Designing a minibinder for a dual specificity phosphatase

The target is a dual specificity phosphatase catalytic domain protein from Actinomycetes.

Target sequence: MADRPSFEFATVSAVTDRVWIGGDLSIHRSDLARQQADELVEHGLTHVVDCRSELDDAVRWRRHPAVDYLNHPMDDAGQEVPDEWFDEAVEHLQTALLDPAAVVLTHCHAGVNRGPSLGFALLLAEGWDPVEAIGRIRSARLIAHTFYAEQALRWHHERTGTPAAQRRDERAALTEWRRRHPVSLRHVMGR

Starting binder: SILDYTQADKEAMNALQAADLADEARKQEQENRGTPLDEKYFDLYERAFKVWQRKAGEEGYRF

Co-folded model of the target and the binder:
Amino acid sequence: MADRPSFEFATVSAVTDRVWIGGDLSIHRSDLARQQADELVEHGLTHVVDCRSELDDAVRWRRHPAVDYLNHPMDDAGQEVPDEWFDEAVEHLQTALLDPAAVVLTHCHAGVNRGPSLGFALLLAEGWDPVEAIGRIRSARLIAHTFYAEQALRWHHERTGTPAAQRRDERAALTEWRRRHPVSLRHVMGR
Amino acid sequence: SILDYTQADKEAMNALQAADLADEARKQEQENRGTPLDEKYFDLYERAFKVWQRKAGEEGYRF
């Protein structure tokens, strides 16, 4: 707990000290967006993967040239996400994390589905138990429905050649956990 | 009962209506944990979430 920052301006939640998830920089107030980016960098942010298909913040991150910014877009329509989307994003993030000083953010617009789902995929690739990972994400960010979590788990199992019994057990446990912990969509809409 | 909505009824909802349905299903699932209705309310939650996700995108909401 003491190892994970909290943010006054940025709509970001630290899942671990080095893996953060969240929403975007303010779209309509450039002064606030600058303040949010400055805050994140002050807390040690080094890498951003932006999952938005609708916007690209490369220009905004030029003020912080030490931050590695990657727009890695996906839609948020409940669609099947290609395995190569996870492959590319997680490889980028795991490469970043080889540096012990690296702090990575996976984000989208509101930090509900896309950014949290990539964060979940990264935690799986880093060796987390799926239920522990999803629970940690939710405790860090109440609205993180993480819609693509089962797809990320399926991707992870295929990539690692996970034994069939473990696949069944982990998928069932993830589905049951999500069944017991649904998010409020009024909170999502009213943020 | 919100369990009586047809799939066509749900697909006709706008984003706010679908969000309200999902939240009511969430509430009912929590109130009915350990009973046979638990799974029915969770299934309703997931279906309403999918409608919400699509409609919110079509209506210009971003998440």

All structures and binding effects here are computed predictions, not measurements.

The first candidate is Q53R. The binder's Q53, on helix 3, only grazes target D76, A77, G78 and F147. My read on the prediction is a probable gain in affinity. The arginine forms a salt bridge with target D76 and hydrogen bonds to its backbone and to Y148, so extra reach and a complementary charge likely help. Q53R is carried forward.

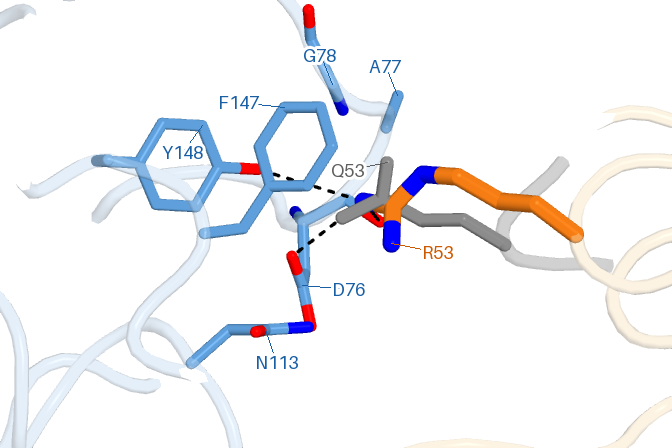
Q53R near target D76, F147 and Y148, with the old side chain in gray, the new one in orange and target residues in blue. Each close-up shows one of several predicted models, with close polar atoms joined by dashes; the text follows the consensus of the predictions, so the two can differ.

Next is L16Y/Q30L, both on helix 2. L16 rests against target R186 and M189, while Q30 brushes P182. The pair is expected to lower affinity sharply. No reliable bound structure emerges. Tyrosine may be too bulky for the leucine's spot, but either substitution could be responsible.

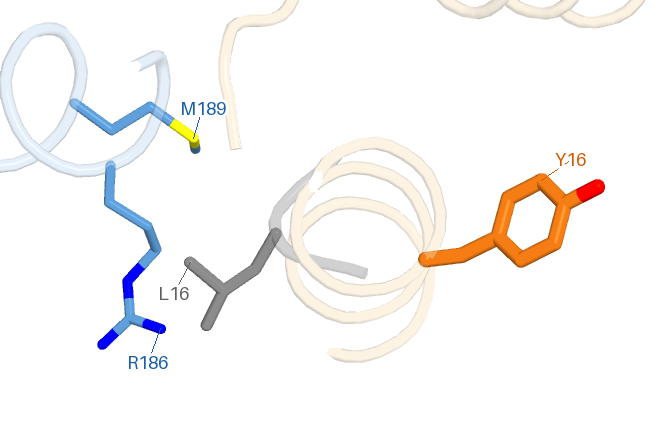
L16Y, overlaid on the earlier pose, with target R186 and M189.

A22D replaces a helix 2 alanine that sits against target L185. The predicted binding call is a large loss. The model cannot place the binder with confidence, plausibly because a larger, charged side chain is a poor neighbor for leucine.

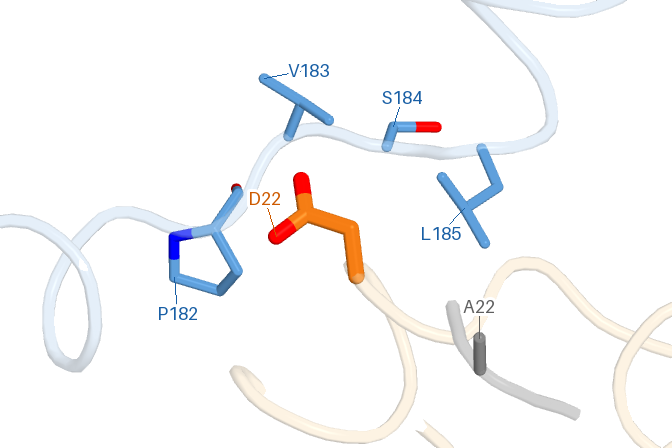
A22D, overlaid on the earlier pose, with target P182 through L185.

Q30Y changes the glutamine at the edge of target P182 on its own. My read is a steep drop in predicted affinity. The tyrosine finds no lasting partner, while binder A22 loses target L185 and binder R33 loses its hydrogen bond to the R180 backbone. The ring may disturb how this end of the binder sits.

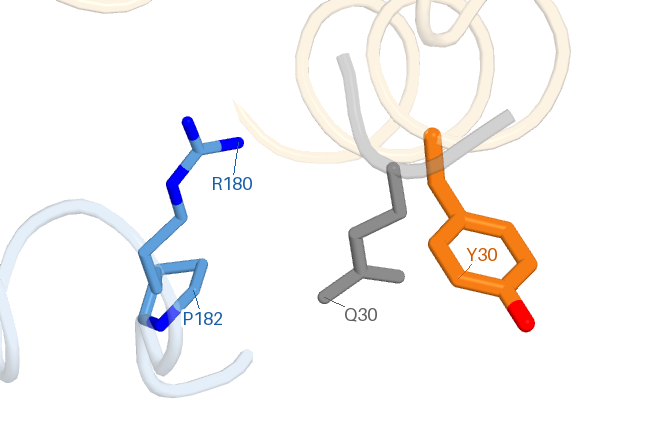
Q30Y with target R180 and P182.

A22V puts a branched hydrophobic residue in place of the alanine beside target L185. It is expected to lower affinity. Valine still touches L185, but binder R26 shifts from the target's P182 backbone toward R178 and R179, and binder E29 loses its salt bridge to R180. Together with A22D, this suggests there is little spare room here.

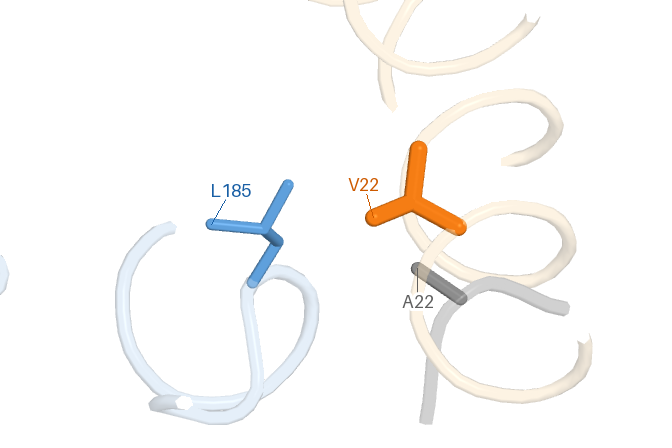
A22V with target L185.

Y45K/R62L/F63L changes helix 3 and the binder's tail. Y45 lies on target P182 and hydrogen bonds to the V183 backbone, R62 touches E54, and F63 nestles against V112, V188 and M189 while its backbone bonds to A110. The computed call is a large loss, with no dependable pose. Giving up aromatic packing is a plausible cause, though the three effects cannot be separated.

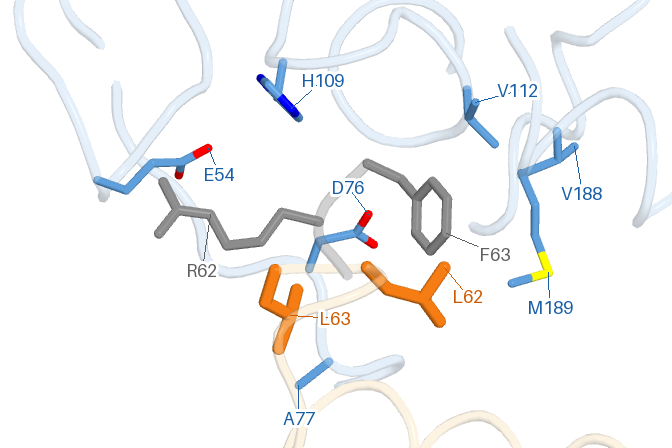
R62L and F63L, overlaid on the earlier pose, with target E54, H109, V112, V188 and M189.

Y45F removes only the hydroxyl from the tyrosine that meets target P182 and V183. I read the prediction as a probable loss in affinity. The ring stays on P182, but the hydrogen bond to the V183 backbone disappears, which likely accounts for the difference.

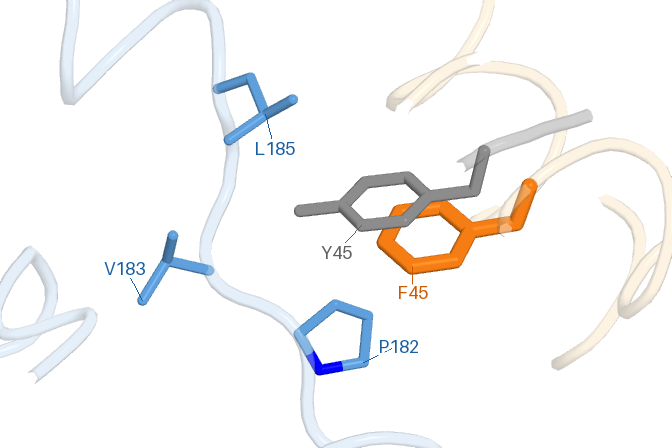
Y45F with target P182, V183 and L185.

A22G/F42H/L44F shrinks the alanine beside target L185 and alters two helix 3 residues: F42, which leans on target R179, and L44, which has no regular target contact. The combination is expected to raise affinity. G22 only skims L185, H42 keeps the R179 contact, and F44 stays clear of the target. Binder Y45 now reaches L185, perhaps using room left by glycine, but no single substitution can take the credit. All three join the best design so far.

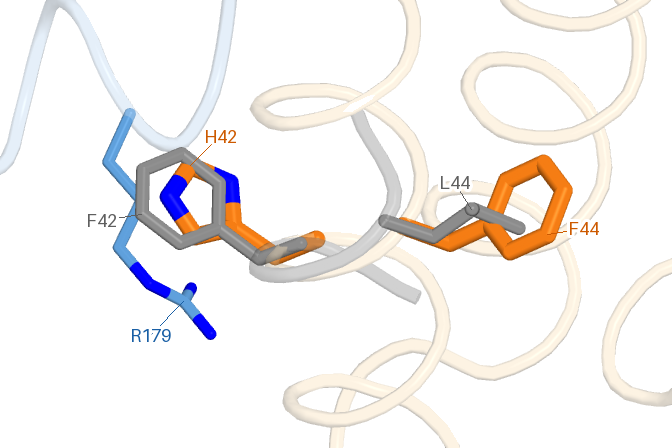
F42H and L44F with target R179.

K10M changes a helix 1 lysine that makes no sustained contact with the target. The predicted binding call is a gain. Methionine makes none either, yet binder R26 moves onto target R179, Q30 hydrogen bonds to the R179 backbone, and F49 picks up F147. The effect is presumably indirect, and the contacts do not reveal its cause. K10M is kept.

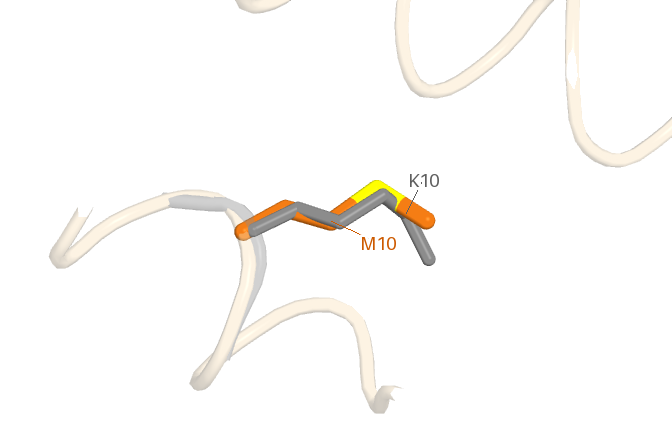
K10M, with the old binder overlaid on the new pose and no target residue close enough to draw.

In R33N/Y45W/R62K, the loop residue R33 lies against target R180 despite their like charges, Y45 by now only grazes H145 and L185, and R62 touches E54, D76, H109 and R114. My read is much weaker predicted binding. N33 gains a hydrogen bond to R180, but W45 finds no stable contact and K62 retains only H109. Binder H42 also loses the hydrogen bond it had been making to R179. These losses may together outweigh the relief of charge repulsion.

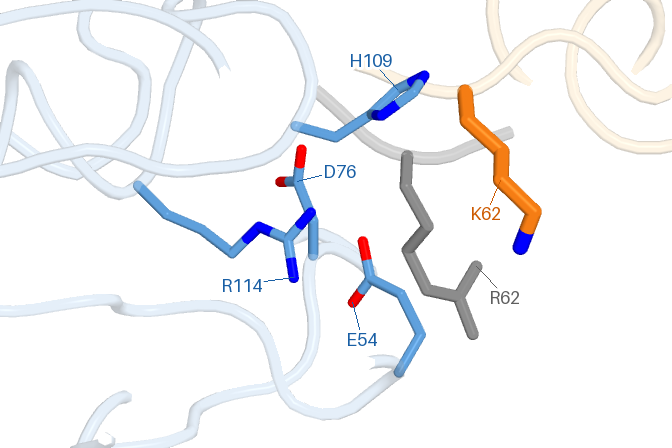
R62K with target E54, D76, H109 and R114.

R26Y/H42N alters two neighbors of target R179. R26, on helix 2, rests on R179 and P182, while H42 both leans on R179 and hydrogen bonds to it. The pair is expected to cut affinity substantially. Y26 keeps only P182, N42 scarcely reaches the target, and binder E29, Q30 and D38 all lose polar contacts with R179. The network around that arginine seems to unravel, though which substitution triggers this is unclear.

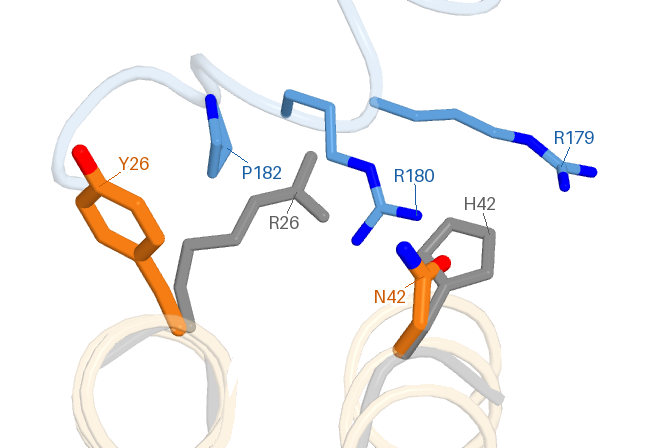
R26Y and H42N, with the old binder overlaid on the new pose, near target R179, R180 and P182.

D23V/Y45L replaces the lightly engaged Y45 and a helix 2 aspartate that hydrogen bonds to target S184 and the backbone of L185 and R186. The modelled call is a large loss. No convincing complex forms. Valine cannot accept those hydrogen bonds, which makes it a suspect, although Y45L may contribute.

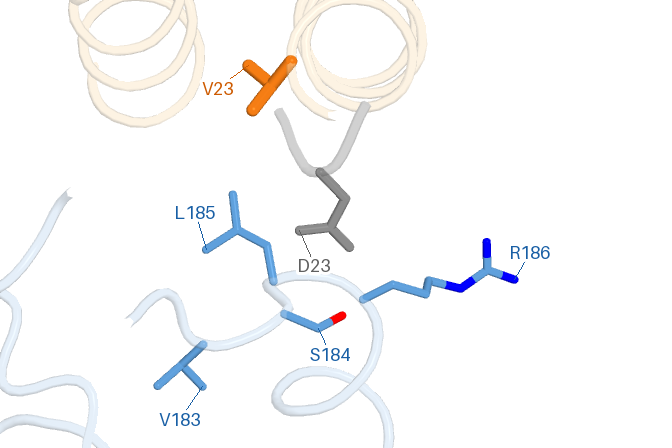
D23V, overlaid on the earlier pose, with target V183 through R186.

L16I/E39L/Y45K changes the leucine on target R186 and M189, a helix 3 glutamate salt-bridged to R179, and the tyrosine near H145 and L185. I read this as a major drop in predicted affinity. The binder's placement becomes uncertain. Leucine cannot replace the salt bridge, and lysine adds positive charge near an arginine-rich surface, but these are only possible explanations.

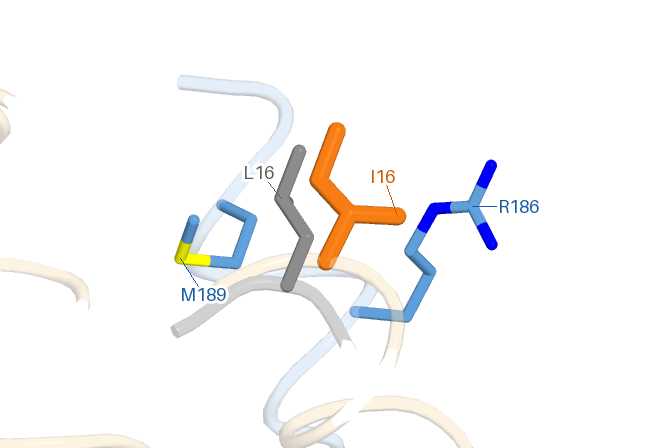
L16I with target R186 and M189.

A48V/R53F changes two helix 3 positions. A48 has no consistent target contact, while R53 bonds to target D76 and lies along A77, G78 and F147. The pair is expected to raise affinity. V48 remains out of contact, and F53 covers D76, A77, G78 and F147 without the salt bridge. A flat ring probably suits this small-residue loop and its aromatic neighbor, though valine could also help by supporting the binder's fold. Both are carried forward.

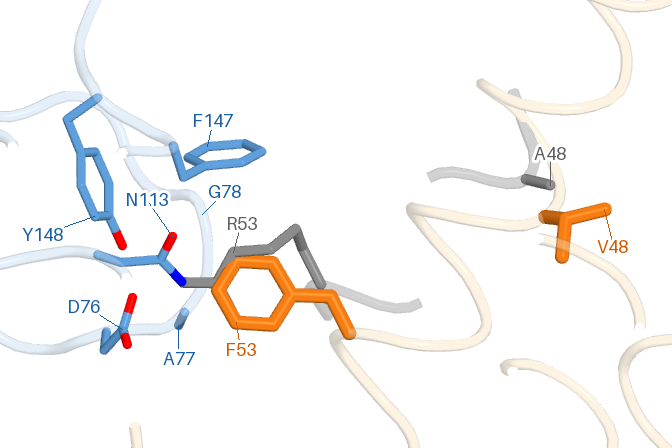
R53F and A48V with target D76, A77, G78 and F147.

D23L changes only the aspartate that bonds to target S184, L185 and R186. The predicted binding call is a large loss, and the model settles on no trustworthy pose. Leucine is similar in size but cannot hydrogen bond through its side chain. Aspartate likely matters because it caps the exposed backbone NH groups where a target helix begins.

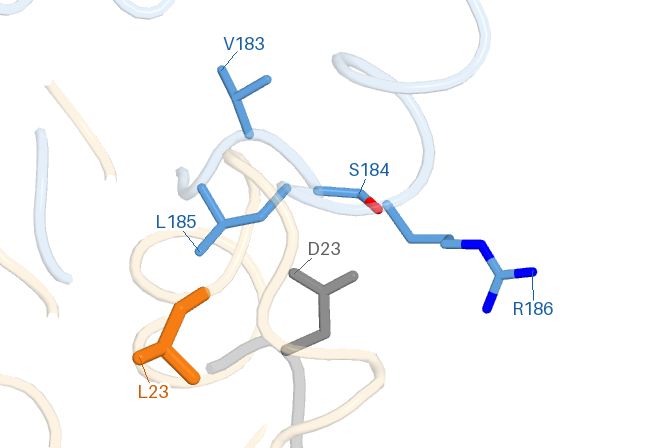
D23L, overlaid on the earlier pose, with target V183 through R186.

F53Y adds a hydroxyl to the ring lying on target D76, A77, G78 and F147. My read on the prediction is a probable loss. Tyrosine keeps that packing and adds hydrogen bonds to target D76, N113 and Y148, so the contacts alone do not explain the result. The new bonds may not repay the cost of crowding the hydroxyl in and stripping away its water.

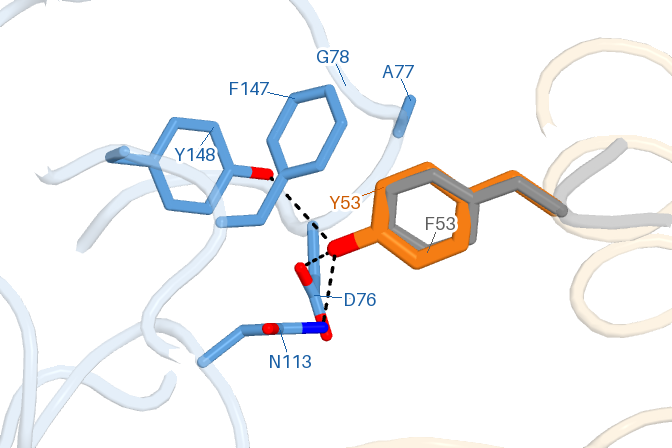
F53Y with target D76, N113, F147 and Y148.

F53W places a larger ring where phenylalanine meets the same target loop and F147. It is expected to lower affinity greatly. No credible bound arrangement appears, suggesting that a site able to take a flexible arginine or a phenyl ring cannot fit the broad, rigid indole.

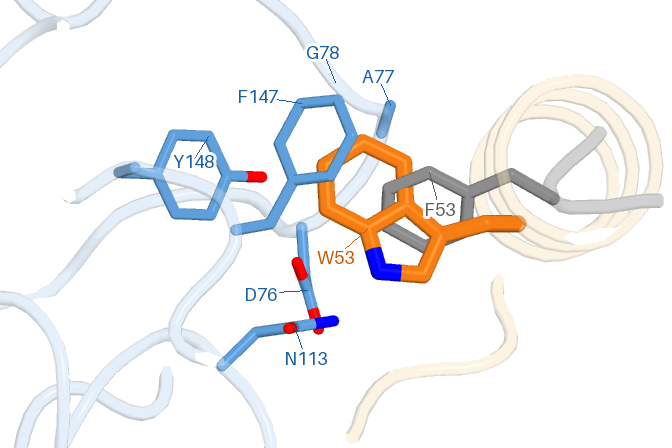
F53W with target D76, A77, G78 and F147.

The best design overall is the one produced by A48V/R53F. Relative to the start it carries K10M/A22G/F42H/L44F/A48V/Q53F, and it is predicted to bind far better, with a confidently modelled interface.

Final binder: SILDYTQADMEAMNALQAADLGDEARKQEQENRGTPLDEKYHDFYERVFKVWFRKAGEEGYRF

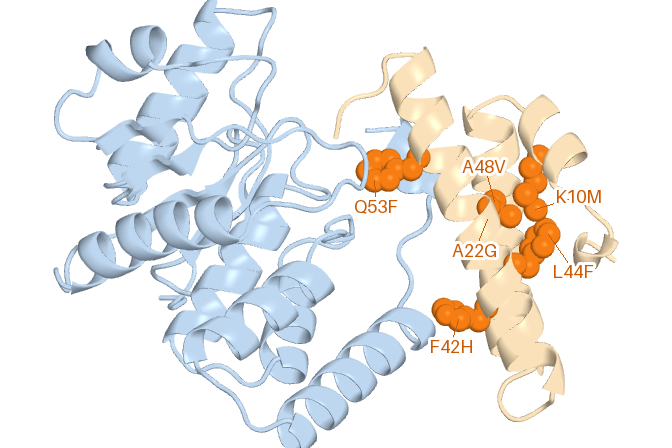
The final complex, with the target in pale blue, the binder in pale orange and the side chains that differ from the start as orange spheres.

For this target, the predictions favor an aspartate at binder position 23, hydrogen bonding to target S184 and the L185 and R186 backbone, with binder D20 pairing with R186 nearby. Around it they favor a hydrophobic surface: binder L16, F49, W52, Y61 and F63 together cover target F147, L185, V188 and M189, and the backbone of F63 bonds to target A110 through V112. Target R179 and R180 are met by acidic and polar binder residues, namely E29, Q30, D38, E39 and H42. Several of these assignments rest on modelled contacts rather than isolated substitutions.

Size matters too. The predictions favor a very small residue at binder position 22 and phenylalanine at 53 over tyrosine or tryptophan. Tyrosine is the safest choice at 45, although its hydrogen bond is absent from the final model. They argue against a hydrophobic residue at 23, bulk or charge at 22, tyrosine at 30, and combinations that loosen the hold on target R179.